Side-chain preferences of a minibinder against archaeal SRP19

The starting design is a helical minibinder of 94 residues that lays its second and third helices against the archaeal signal recognition particle 19 kDa protein (SRP19). All structures here are computed rather than measured, so every effect on binding should be read as a prediction.

Target sequence: MRITLYSEYFNEKNSRRLGRKINQKAAKNFTNEKLESILRDLKINFSTRKGAYPRTFYNESVIYDIESEIRKSSLIKIIERRLS

Starting design: SSEEERRALVRRARELIRRVPGLSRRVPAFRRRMKRSGKYDPDEDGYLVDYHGAYLQASRVLARLVRDGAPIKKLKSLIAVVAIAHHDISQMVQ

This is the structural model for those sequences.
């Protein structure tokens, strides 16, 4: 199935209300390069495109289009652990 | 050959699936141990419960992929996901 991850899900400066989906400790370690490395280690196909609006001056806003057989919430939980 | 590669992946997937019950029993045992020791942290406990759920979901998907004869590429990905999740939970509950 196709799922979409937004770099905003991992931004330490976002509250969970504003879209952060991982704990703040893991978010402090986030970079786009680390997320892409995690996806490659999981052997998950993905492509990237520019986010609609930049939200942080530390990382560019990126949208990940992902082919995944597991549901989005499960994938995000695994990413969160691998960032920690 | 592609057929030989598939059989090897199916064997690996079945091995991972066989390990699910053993690992899954370790989660509640660890949670009891943390509560008894006074080391209980509700945030860490909730994280472990959620991750265990993700591991179980991924393992059910892998079992379905094996049963349904899924493409090699999908098998490789789910094997990586389940193996990584197994390793992580094993570390959490040591």

Along helix 2, the binder's Y47 and Y51 lie against target K77 and R81, D50 forms a salt bridge with target K77, and Q57 and V61 meet the target loop from E69 to R71. On helix 3, the binder's A80, V81 and I84 gather around target L42, while S77 hydrogen-bonds to the neighbouring target backbone. Salt bridges flank this hydrophobic patch, joining binder K74 to target E69 and binder D88 to target R82. Each round mutates the binder and is compared with its parent, the best design up to that point.

1. D50->M + V81->M is expected to reduce affinity. Methionine at 50 still touches target K77 but cannot form the salt bridge, while M81 reaches beyond target L42 to I44 and I70. The added hydrophobic contact may fail to repay the lost charge pair, or may itself crowd the interface. The starting design remains the parent.

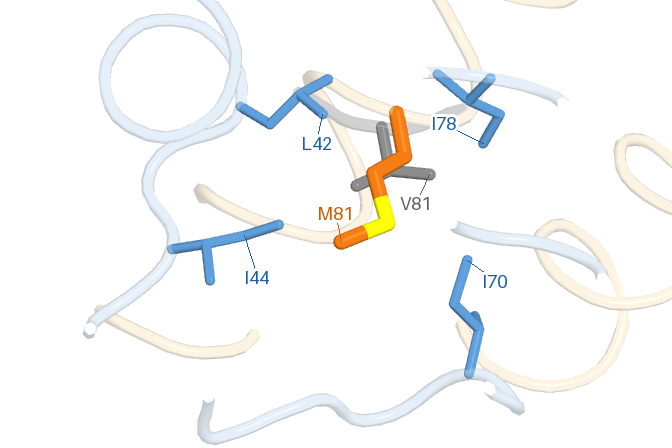
V81->M beside target L42, I44, I70 and I78, with the old side chain in gray, the new one in orange and target residues in blue. The close-ups each come from a single predicted structure, whose polar contacts are dashed; only those that persist from model to model count as bonds in the text.

2. Q57->H + S90->D is predicted to be beneficial. The binder's Q57 rests on target R71 and hydrogen-bonds to target S74, whereas histidine lies against target I70 and R71 and bonds to the backbone of the latter. Binder position 90 has no persistent contact in either form, so the ring's fit against the loop is the likelier, though unproven, explanation. Both mutations are carried forward.

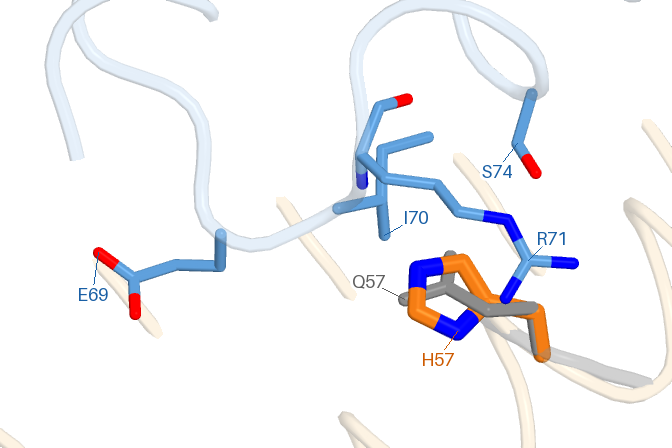
Q57->H with target E69, I70, R71 and S74.

3. For D50->E + L65->T, the predicted effect is strongly negative, and the binder can no longer be placed reliably. In the parent, D50 pairs with target K77 and L65 only grazes target E69. Glutamate keeps the charge, so its extra length may be unsuitable, or the β-branched threonine may weaken helix 2.

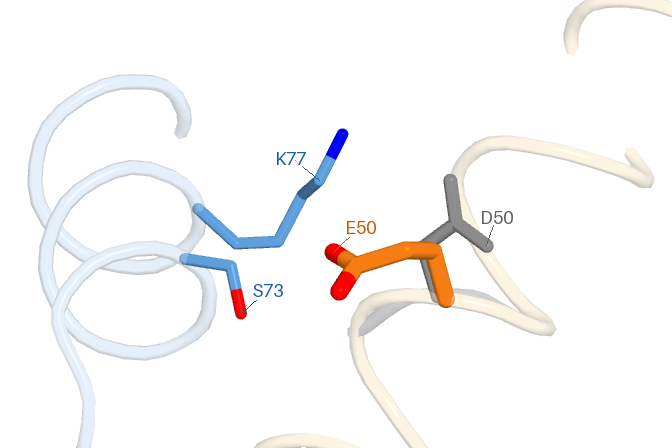
D50->E superimposed on the parent's pose, with target S73 and K77.

4. With Y47->D + Q91->E, the modelled interface improves. The binder's tyrosine contacts target K77, E80 and R81; aspartate exchanges these contacts for a salt bridge to K77, despite lying near the like charge of E80. Binder E91 lightly touches target R81, and binder I84 gains contact with target D41. Acidic groups plausibly suit this largely basic target helix, and both mutations enter the parent.

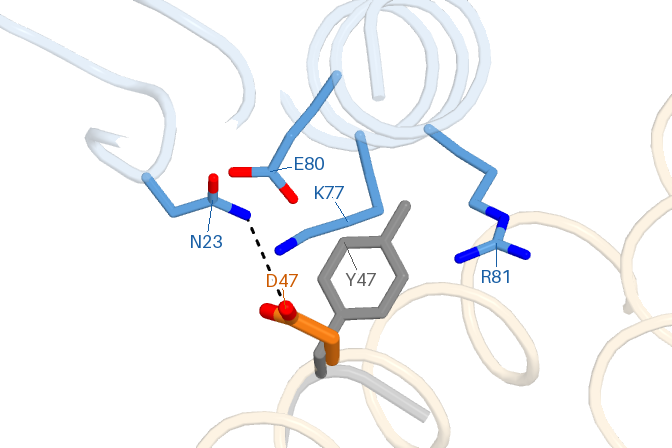
Y47->D with target N23, K77, E80 and R81.

5. R14->D + D50->N is predicted to be deleterious. Asparagine preserves the size of D50 and its contact with target K77, but the salt bridges from binder positions 50 and 47 to that lysine both disappear. This suggests that the charge matters, although the reversal at binder position 14, away from the interface on helix 1, could also contribute.

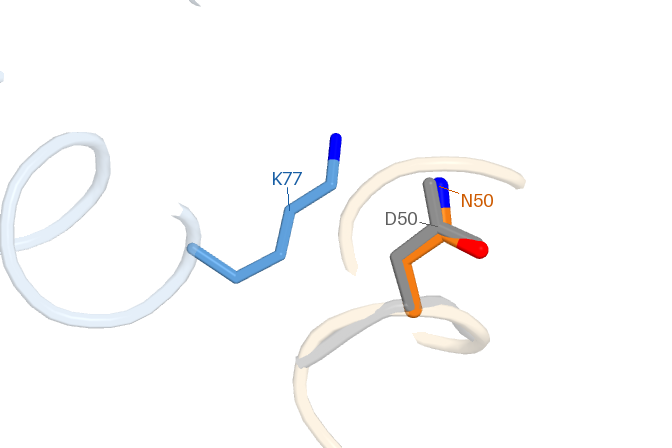
D50->N beside target K77.

6. D50->N + L78->A is expected to reduce affinity greatly. The binder adopts a different pose, in which position 50 has left target K77 and position 78 has left target E69. Losing the charge at 50 is again a plausible factor, but its effect cannot be separated from that of shortening the leucine.

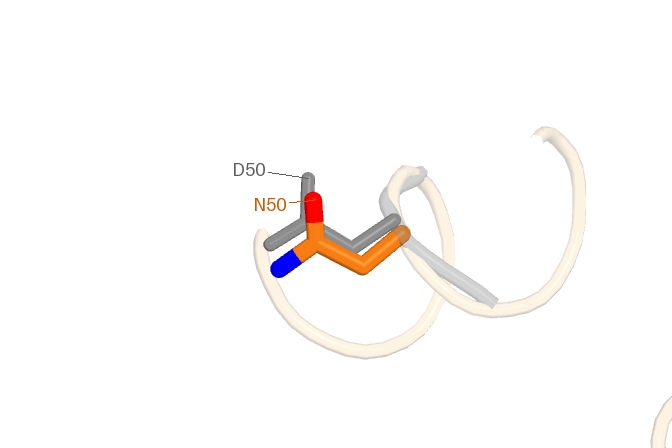
D50->N with the parent superimposed on the variant's pose and no target residues drawn.

7. The modelled interface deteriorates sharply with L65->V + I84->R, which yields no dependable binding arrangement. The parent's L65 is marginal to the interface, but its I84 sits against target D41, L42 and R82. Arginine would bring a long, charged group against a leucine and close to another arginine, a likely mismatch; valine at 65 may also favour the helix less.

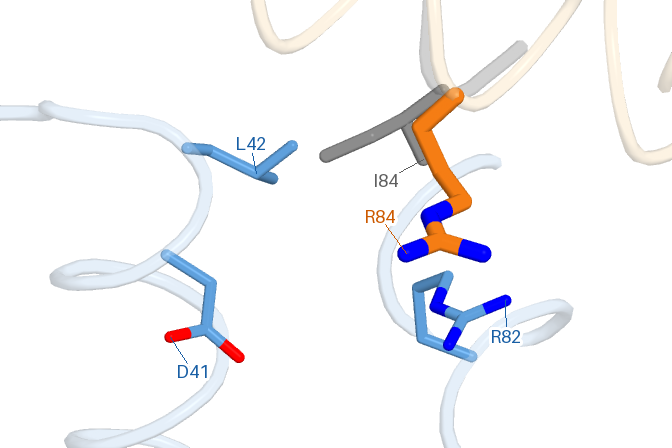
I84->R with target D41, L42 and R82.

8. I84->V + D88->E is predicted to be strongly deleterious. The shorter V84 keeps target L42 and R82 but loses D41, and the longer E88 moves its salt bridge from target R82 to R81. Binder A80 also loses contact with target K43. Since both mutations preserve chemical character, this region appears sensitive to side-chain length.

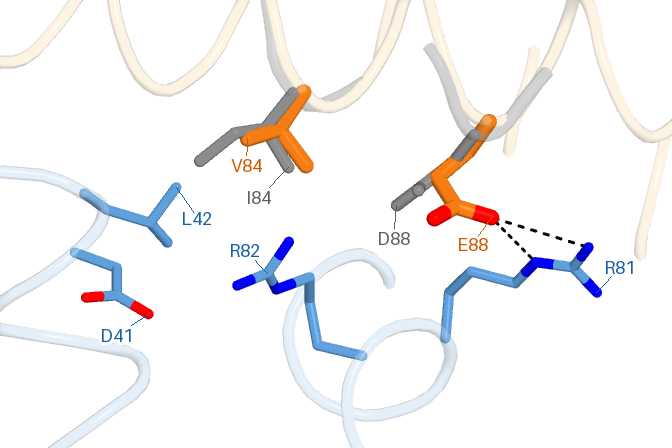
I84->V + D88->E with target D41, L42, R81 and R82.

9. I84->T + D88->N has a large negative predicted effect. Both residues leave the region around target R82 as the binder settles elsewhere, with T84 brushing target Y6, R49 and I63 and N88 hydrogen-bonding to target Y6. Removing hydrophobic surface and a negative charge together probably leaves too little to hold helix 3 at its original site.

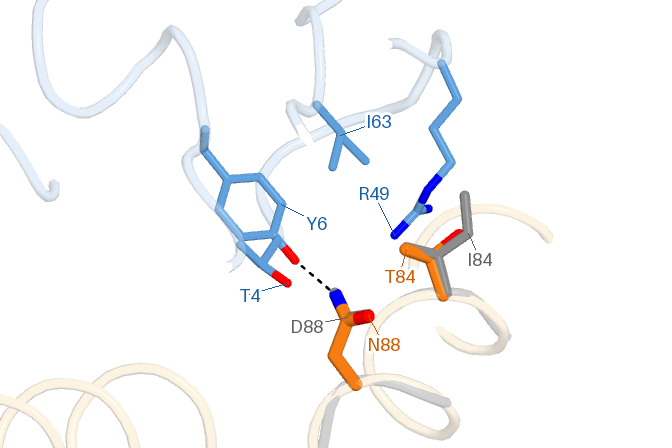
I84->T + D88->N with the parent superimposed on the variant's pose, showing target T4, Y6, R49 and I63.

10. H57->D + S77->K is expected to reduce affinity substantially, and the binder's placement becomes uncertain. Aspartate removes the ring that lies on target I70 and R71. Lysine replaces a small serine bonded to the backbone of target L42 and K43, and could be repelled by the latter. Either change might account for the result.

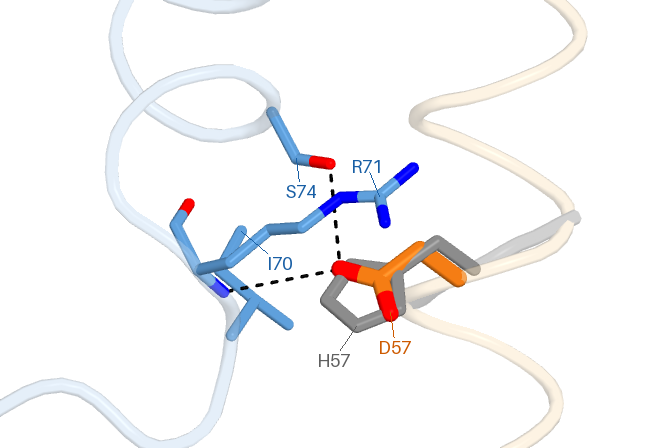
H57->D with target I70, R71 and S74.

11. With V81->T + I84->Q, the modelled interface deteriorates markedly. Both parent residues touch target L42, but the variant binds in another pose, with T81 against target P54 and F57 and Q84 just reaching target R49. Polar side chains seem to be poor partners for the patch around target L42.

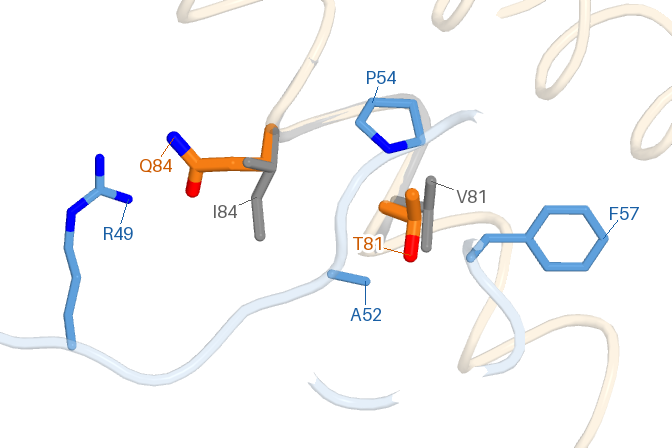
V81->T + I84->Q with the parent superimposed on the variant's pose, showing target R49, A52, P54 and F57.

12. The predicted effect of K73->Q + V81->R is strongly negative, with no well-defined complex. Binder K73 has only a glancing contact with target N45, so suspicion falls mainly on position 81, where a large, charged residue would have to occupy valine's place against target L42.

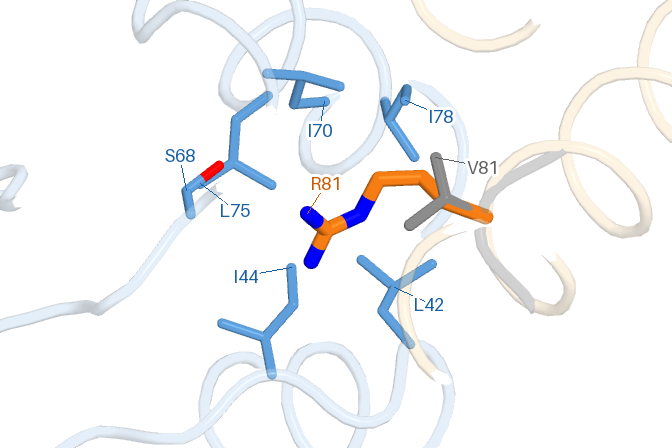
V81->R superimposed on the parent's pose, with target L42, I44, S68, I70, L75 and I78.

13. Y51->I + L78->I is predicted to be neutral. Binder position 51 keeps target I78 but loses K77 and R81, while binder position 78 adds target I70 to its contact with E69. Elsewhere, the binder's A54 and H57 gain contacts and its R64 pairs with target E69, but its D47 loses the bridge to target K77. Gains and losses appear to cancel, and the parent is retained.

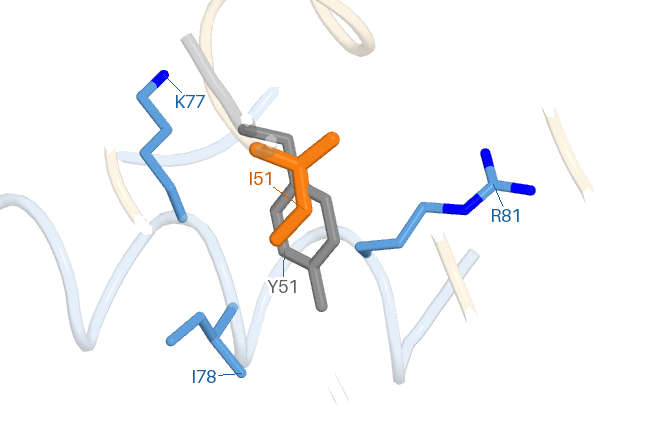
Y51->I with target K77, I78 and R81.

14. L78->A + H86->Y is expected to enhance affinity. Alanine gives up contact with target E69, and neither residue at 86 steadily touches the target, so direct contacts do not explain the gain. A small rearrangement may contribute: binder Y51 leaves target I78 and hydrogen-bonds to target E80, and binder A54 meets target I78, although binder D47 loses its bridge to target K77. Both mutations are kept, and the result suggests that L78->A alone does not explain round 6.

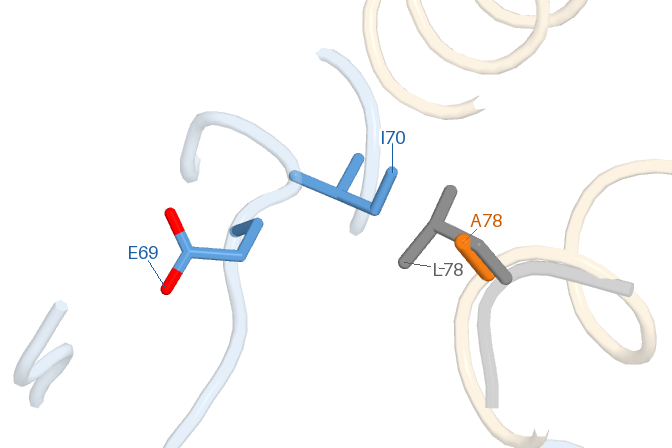
L78->A with target E69 and I70.

15. D47->F + K74->R is predicted to be highly deleterious. In the parent, D47 hydrogen-bonds to target N23 and K74 forms a salt bridge with target E69. The variant shifts, leaving F47 against target S73 and K77 and R74 without a steady partner, and the contacts just gained by binder Y51 and A54 are lost. Either mutation could drive the shift.

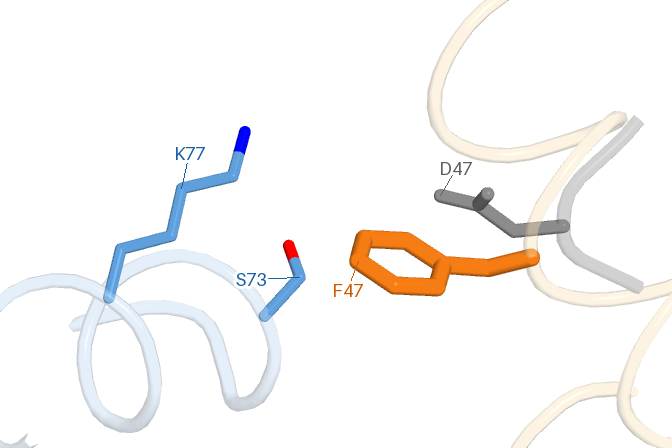
D47->F with the parent superimposed on the variant's pose, showing target S73 and K77.

16. V81->F + D88->W is expected to reduce affinity severely, and no credible pose emerges. The parent's V81 fits against target L42 and I70, where phenylalanine may be too bulky. Tryptophan at 88 adds further bulk while removing the charge that pairs with target R82.

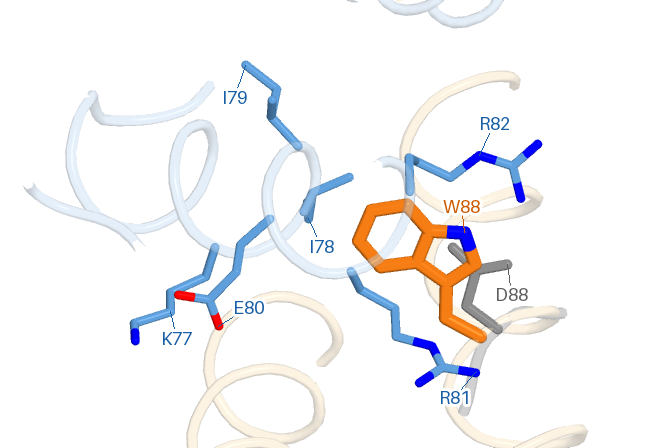
D88->W superimposed on the parent's pose, with target residues K77 to R82.

17. For V61->D + V81->L, the predicted effect is large and negative, and the binder's position is unresolved. Binder V61 lies against target E69 and I70, so aspartate would face both a like charge and a hydrophobic side chain. Leucine keeps position 81 nonpolar but may fit less well than valine against target L42 and I70.

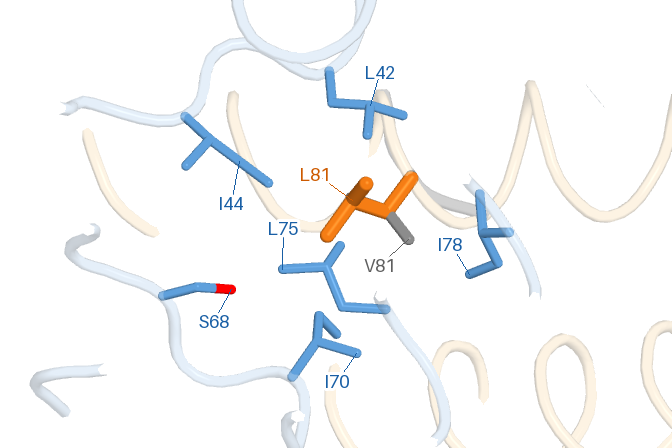
V81->L superimposed on the parent's pose, with target L42, I44, S68, I70, L75 and I78.

The best design is that of round 14, which carries Y47->D + Q57->H + L78->A + H86->Y + S90->D + Q91->E. Its interface is modelled with confidence and is predicted to be far better than that of the starting design.

Final design: SSEEERRALVRRARELIRRVPGLSRRVPAFRRRMKRSGKYDPDEDGDLVDYHGAYLHASRVLARLVRDGAPIKKLKSAIAVVAIAYHDIDEMVQ

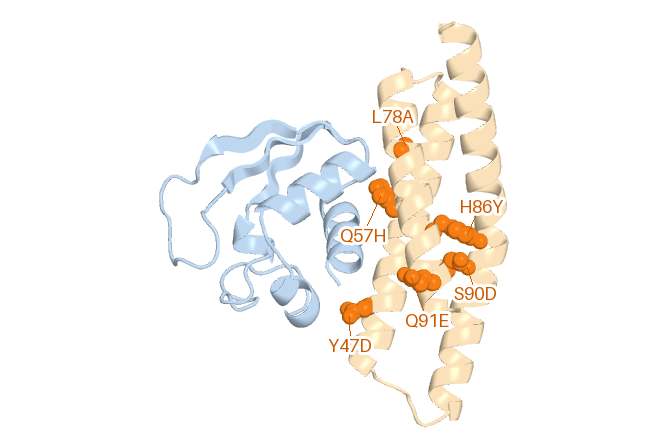
The final complex, with the target in pale blue, the binder in pale orange and side chains that differ from the start as orange spheres.

Against this target, the predictions favour a closely fitted hydrophobic centre bordered by complementary charges. On binder helix 3, this means A80, V81 and I84 around target L42, a small hydrogen-bonding serine at 77, lysine at 74 for target E69, and the acidic D88 and E91 for target R82 and R81, respectively. On helix 2, it means aspartate at 50 for target K77, with histidine at 57 and nonpolar valine at 61 against the loop around target I70. Aspartate is also accommodated at binder position 47, and positions 51 and 78 appear more permissive.

The predictions disfavour replacing binder D50 or D88, even with glutamate, and making positions 81 or 84 polar, charged or different in size. Variants with aspartate at binder position 57 or 61, lysine at 77, or phenylalanine at 47 together with arginine at 74 also fare poorly. Because every round pairs mutations, these preferences are inferences, best supported at binder positions 50, 81, 84 and 88, where several different replacements point the same way.